Substitutions in a minibinder against an archaeal HTH asnC-type protein

The target is an HTH asnC-type domain-containing protein from Archaea.

Target sequence: MILDDLDLQILQKLSEDGRRSLRSLAEDLDKSPTTIKKHLDELETNGYIKGYGASLNYSKLGYTEIALIELTIDKGKMLEIEMKISNNPHVFGVFDVTGEYDAVILARFKTKKELSELIKEINSVEFVLRTNTHIILNVIKDGLDFTRLIEQETK

Starting binder sequence: SREAKLADFFRRMIELAQLVQRSRPRRVRKFARELEAILREQARLGGGRGPERFLRRLEELARRTREAGADLLVRLTRVIQAEYREIMRQ

Structure prediction before any mutation:
């Protein structure tokens, strides 16, 4: 890791508000816009910033049905199957895991019917051996708090 | 039927590279297109010709892809190398 203190401050400010302009960041951090741009370009090029997007309230958009699906997958086919599952627009997370299952899928839907359809689709995949579905009842936390994480490290 | 295994292998891996191109940010798509091109060229040559050159091209791509932070594509490239080596050992 080659991040300096200014890099971390830029990441912190953008994690709190991604709509900040170069000038706004420069003013807050007491740097020139040219200096901020240089650091931003490096953070993006090196993949520390993967992109920019709004943080959406999916519940208000009608995606109120959320599932966590555990899978066992035939050895040698894991990444191939996981990538194909990840292509479904309802899926917002696909993870390799340790333990009894091989992968965990997170998906959100507008209806229980759509949820059932995805489960059937996954069960029909040739190398998916077993599935186990959890319906998420409430979301207590699902965001990032980079500011608080970094503050913990400076103590 | 090594030839049959190689044909199936390249078909599957090309499909995965195409999936990455459709479902990932622009900066990752560049590397996925390059991966697809490497796979198609090797498949056109019969799959089994020049295995060390093919694996070296994948290694070079994986290095550049890792430097750009595209971890999934690095992992895909490593899976491709491992499966290809296994097919070629038979």
């Amino acid at each position: 890791m080659i991040l300096d203190d200014l890099d971390l401050q830029i990441l912190q400010k953008l994690s709190e508000d991604g709509r900040r302009s170069l000038r706004s960041l420069a003013e807050d951090l007491d740097k020139s816009p040219t200096t901020i741009k240089k650091h931003l370009d490096e953070l993006e090029t090196n993949g520390y910033i993967k992109g920019y997007g709004a943080s959406l309230n999916y519940s208000k958009l009608g995606y109120t049905e959320i599932a966590l699906i555990e899978l066992t997958i035939d050895k040698g086919k894991m990444l191939e199957i996981e990538m194909k599952i990840s292509n479904n627009p309802h899926v917002f997370g696909v993870f390799d895991v340790t333990g009894e299952y091989d992968a965990v899928i997170l998906a959100r839907f507008k209806t229980k019917k759509e949820l059932s359809e995805l489960i059937k689709e996954i069960n029909s995949v040739e190398f998916v051996l077993r599935t186990n579905t959890h319906i998420i009842l409430n979301v207590i936390k699902d965001g990032l708090d980079f500011t608080r994480l970094i503050e913990q490290e400076t103590k | 039927s090594r030839e049959a295994k190689l044909a199936d292998f390249f078909r599957r891996m090309i499909e995965l590279a195409q999936l990455v191109q459709r479902s990932r940010p622009r900066r990752v798509r560049k590397f996925a297109r390059e991966l697809e091109a490497i796979l198609r060229e090797q498949a056109r040559l019969g799959g089994g010709r020049g295995p060390e050159r093919f694996l070296r091209r994948l290694e070079e791509l994986a290095r550049r892809t890792r430097e750009a932070g595209a971890d999934l594509l690095v992992r895909l490239t490593r899976v491709i190398q491992a499966e290809y080596r296994e097919i070629m050992r038979q």

All structures and binding effects described here are computed, not measured.

1. The first mutant, L72F+L76Q, alters binder helix 4, where L76 packs against target L79 and M83 and L72 grazes the same pair. The result is a large predicted loss against the starting design, which remains the baseline. The mutant cannot be placed reliably on the target. Polar glutamine probably suits this hydrophobic patch poorly, although the bulkier phenylalanine may also contribute.

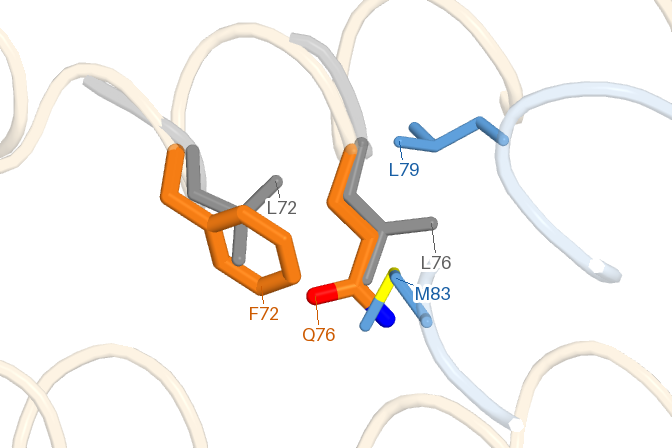
L72F+L76Q is overlaid on the baseline pose beside target L79 and M83, with old side chains gray, new ones orange and target residues blue. In every panel, a dashed line is a polar contact in that particular model; the text goes by what most predictions agree on, which may be fewer bonds.

2. L16E+L72V replaces a helix 1 leucine that rests on target E80 and M83, and shortens the lightly engaged L72. The mutant is predicted to bind far more weakly. No dependable pose emerges. A carboxylate at position 16 would remove hydrophobic packing and face the like charge of target E80, but its effect is not separated from that of L72V.

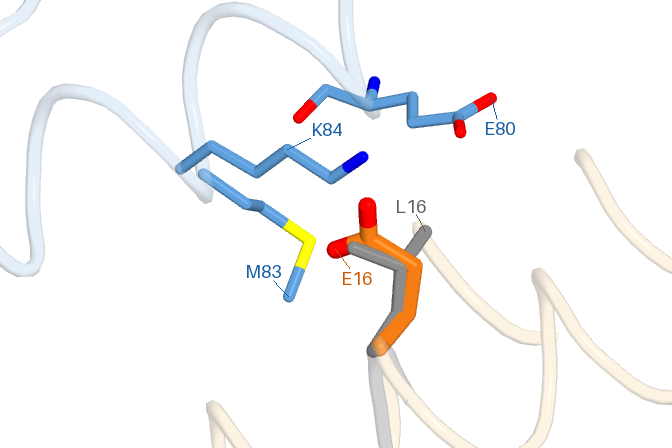
L16E is overlaid on the baseline pose near target E80, M83 and K84.

3. M13K+L16K puts two lysines in helix 1, where M13 brushes target E80 and L16 lies against target E80 and M83. Predicted affinity is much lower, and the binding mode is uncertain. Although lysine could in principle pair with target E80, the nonpolar character of one or both original residues appears to matter more.

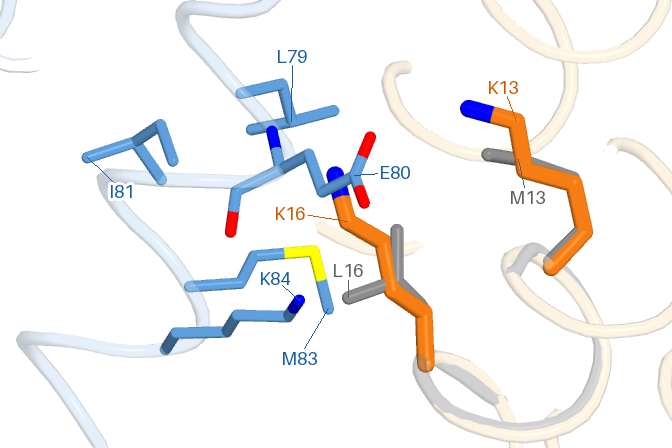
M13K+L16K is superimposed on the baseline pose near target L79, E80, M83 and K84.

4. E67D+R75K keeps both charges. E67 in helix 3 skims target T45 and N46, while R75 in helix 4 lies on target L79 and forms salt bridges with target E82 and D96. Predicted affinity is essentially unchanged, and the baseline stays. K75 retains the contacts with target L79 and D96, suggesting that the bridge to target E82 is dispensable.

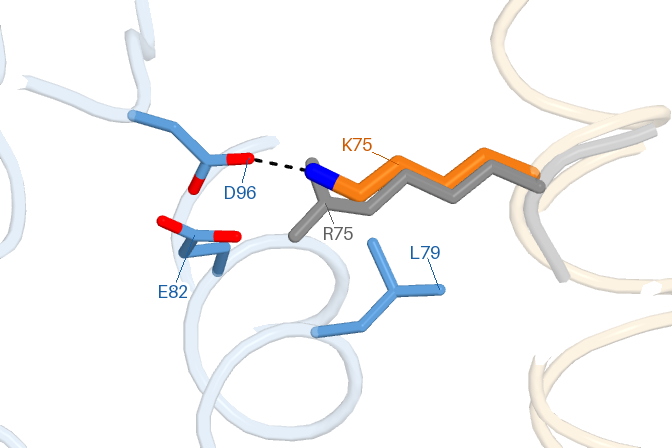
R75K is shown with target L79, E82 and D96.

5. T77I makes a helix 4 residue hydrophobic at a position with no consistent target contact. The modelled interface neither improves nor deteriorates appreciably, and the substitution is not kept. Isoleucine also stays clear of the target, which likely explains the indifference.

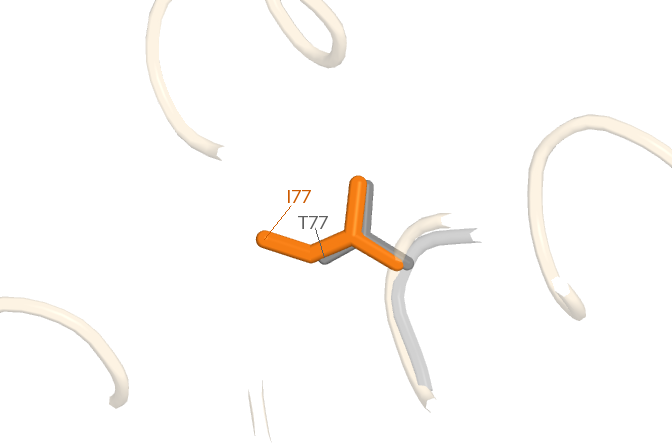
T77I is shown with no target residue near enough to draw.

6. In E15S+Q81E, the original E15 in helix 1 only just reaches target K84, and Q81 in helix 4 has no stable partner on the target. There is no clear predicted gain or loss, so the baseline holds. Neither new residue engages the target, and binder L19 stops packing against target K84, which suggests that this contact contributes little.

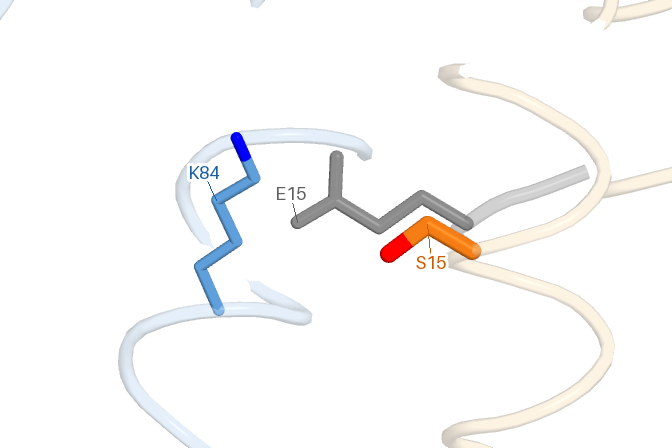
E15S is shown beside target K84.

7. R75W replaces the arginine that covers target L79 and pairs with target E82 and D96. The mutant is predicted to bind more weakly, and its placement is unreliable. Since lysine is tolerated here, the likely cause is the loss of a flexible, positively charged side chain beside two acidic residues, perhaps compounded by the bulk of the ring.

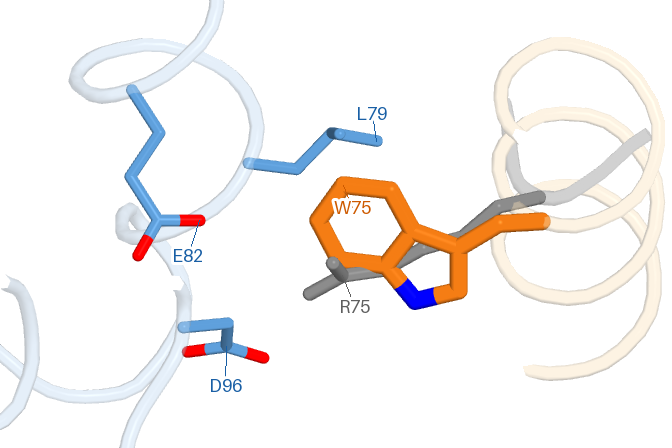
R75W is shown with target L79, E82 and D96.

8. L55F+E67D changes helix 3, where L55 makes no lasting target contact and E67 lightly touches target T45 and N46. Predicted binding stays level, and neither substitution is retained. D67 grazes only target N46, and binder L72 settles onto target M83, shifts that seem too minor to matter.

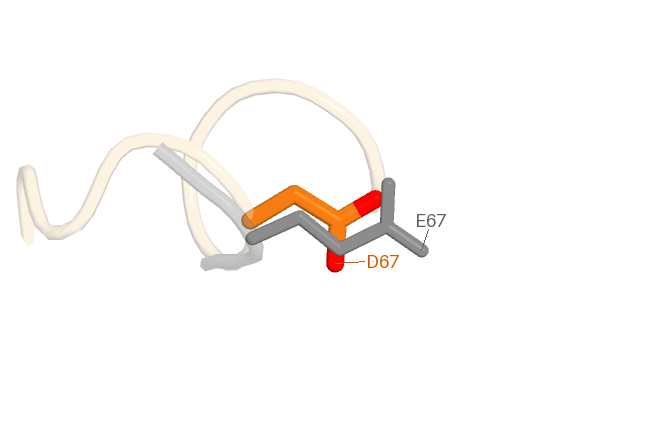
E67D is shown with no target residue within drawing range.

9. V20A trims a helix 1 side chain in marginal contact with target M83. The modelled interface improves, and this mutant becomes the baseline. Alanine touches target M83 just as lightly, so the contacts do not explain the gain.

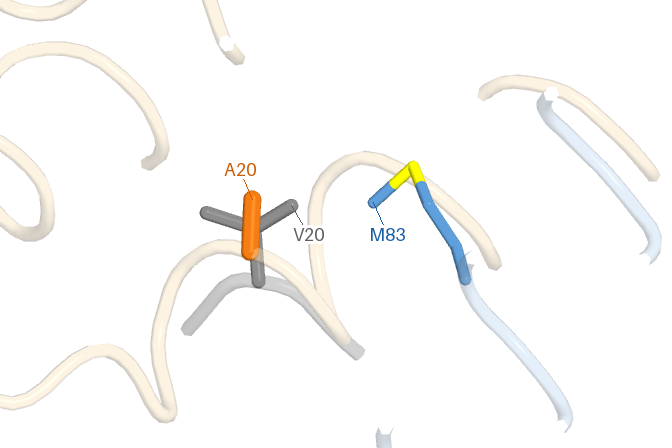
V20A is shown next to target M83.

10. L19I+P25D alters L19 in helix 1, which packs against target K84 and N87, and the loop residue P25, which brushes target K50. A large predicted gain follows, and both substitutions join the baseline. I19 now rests on target M83 and N87, and D25 on target K50. Binder R27 also meets target G47, while binder E83 approaches the like-charged target E80. Aspartate plausibly complements the lysine's charge, and isoleucine may fit the target helix better, but neither is tested alone.

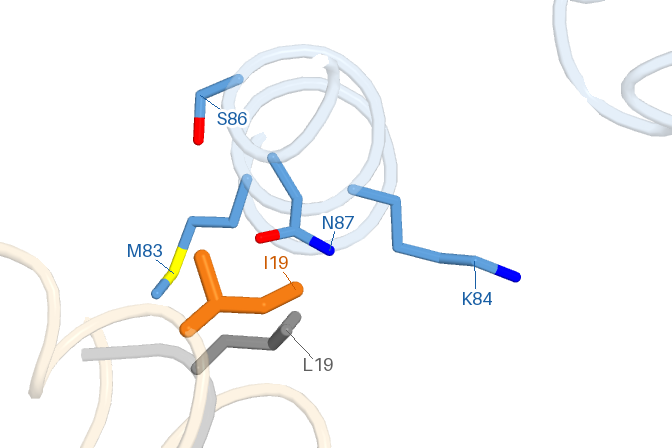
L19I is shown with target M83, K84, S86 and N87.

11. R12E+I19K changes two helix 1 residues. R12 forms a salt bridge with target E80 close to target K77, and I19 sits against target M83 and N87. The modelled interface deteriorates sharply, leaving no trustworthy pose. Glutamate would turn attraction to target E80 into repulsion, and lysine would put a charge in a packing position; either could be responsible.

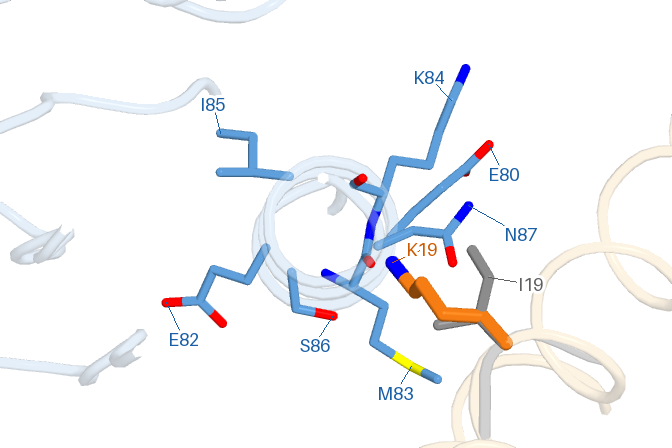
I19K is overlaid on the baseline pose near target M83, K84, S86 and N87.

12. R27Q+A68K replaces R27 in helix 2, which leans on target G47, and A68 in helix 3, which has no regular target contact. Predicted affinity is higher, and both are carried forward. Q27 hydrogen-bonds to the backbone of target E44 and T45, and K68 to the backbone of target T45 and to target N46. Binder R26 gains a backbone-to-backbone hydrogen bond with target K50, while binder I19 loses its packing on target M83. The added polar network probably accounts for the gain, with each substitution's share unknown.

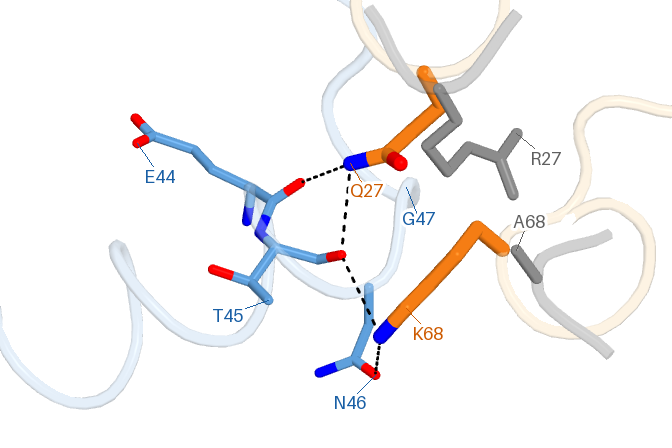
R27Q+A68K is shown with target E44, T45, N46 and G47.

13. D25Y puts an aromatic ring in place of the loop aspartate lying against target K50. This brings a predicted loss. Tyrosine still contacts that lysine and binder I19 picks up target K84, but the hydrogen bonds from binder R26 to target K50 and binder K68 to target N46 disappear. The small, acidic aspartate may position the loop better for these neighbouring bonds.

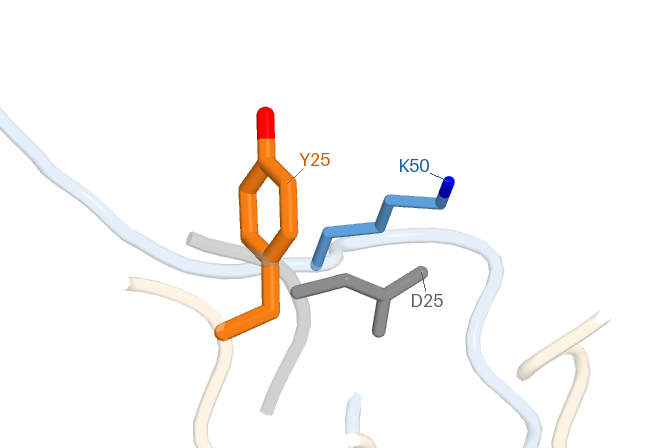
D25Y is shown beside target K50.

14. R22K exchanges the helix 1 arginine that hydrogen-bonds to target N87. The mutant is predicted to bind about as tightly as the baseline, which keeps R22. Lysine makes the same bond, so either long donor appears adequate.

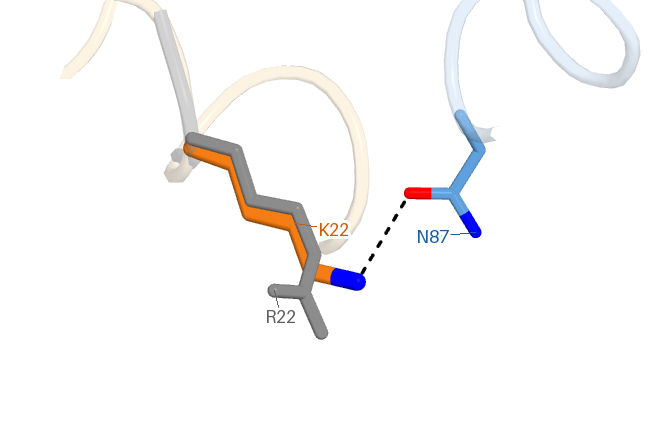
R22K is shown beside target N87.

15. I19Q+R24D affects I19, now packed against target N87, and the loop residue R24, which skirts target K50 and G51. Predicted affinity is far lower. Both new residues keep these contacts, but binder K68 loses its bond to the target T45 backbone. That change hardly explains so large a drop; greater polarity at 19 or the reversed charge at 24 may contribute.

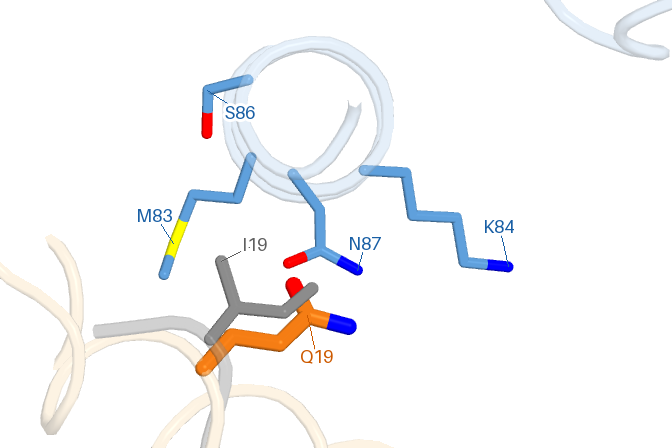
I19Q is shown with target M83, K84, S86 and N87.

16. D25P+R75Y restores proline where D25 meets target K50, and replaces the arginine contacting target L79, E82 and D96. The predicted loss is large. P25 and Y75 maintain the packing, but the salt bridges give way to a hydrogen bond with target D96. Binder R26 and K68 lose their bonds to the target backbone, although binder I19 gains packing on target M83 and K84. Removing either charge could be costly, consistent with D25Y and R75W.

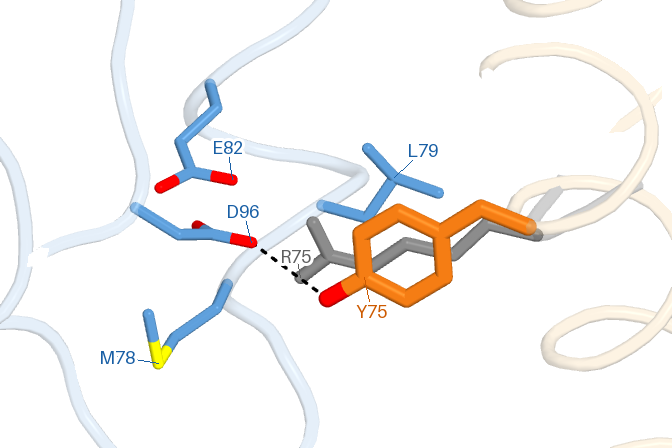
R75Y is shown with target M78, L79, E82 and D96.

The best design overall is mutant 12, which carries L19I+V20A+P25D+R27Q+A68K. Its interface is modelled with confidence, and it is predicted to bind far more tightly than the start.

Final binder sequence: SREAKLADFFRRMIELAQIAQRSRDRQVRKFARELEAILREQARLGGGRGPERFLRRLEELARRTREKGADLLVRLTRVIQAEYREIMRQ

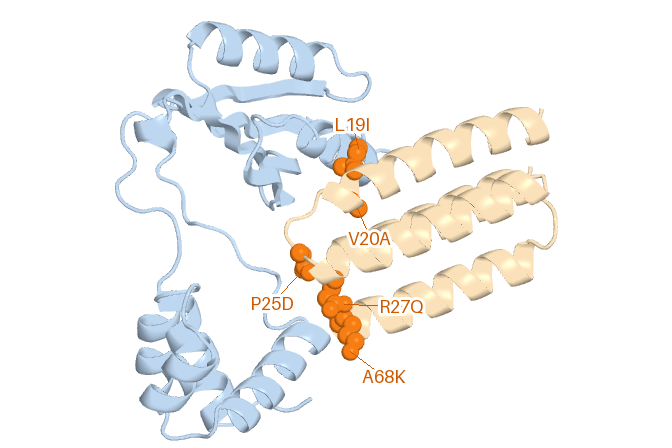
The final complex is shown with the target pale blue, the binder pale orange and side chains that differ from the start as orange spheres.

The predictions favor a hydrophobic centre, with binder L16, L76 and V79 covering the patch formed by target L79 and M83. Positive charges flank it: binder R12 pairs with target E80, and arginine or lysine at binder position 75 with target D96. Further along helix 1, the preferred pattern is an aliphatic residue at 19, alanine at 20, and arginine or lysine at 22 to reach target N87. Against target E44 to K50, the favored combination is a small acidic residue at binder position 25 and hydrogen-bond donors at 27 and 68, with the backbone of binder R26 bonded to target K50.

The predictions disfavor aromatic replacements at binder positions 25 and 75. They also argue against polar or charged residues at 16, 19 and 76 and charge reversal at 12 or 24, although that evidence comes only from double mutants. The substitutions tried at peripheral positions 15, 55, 67, 77 and 81 offer no predicted benefit.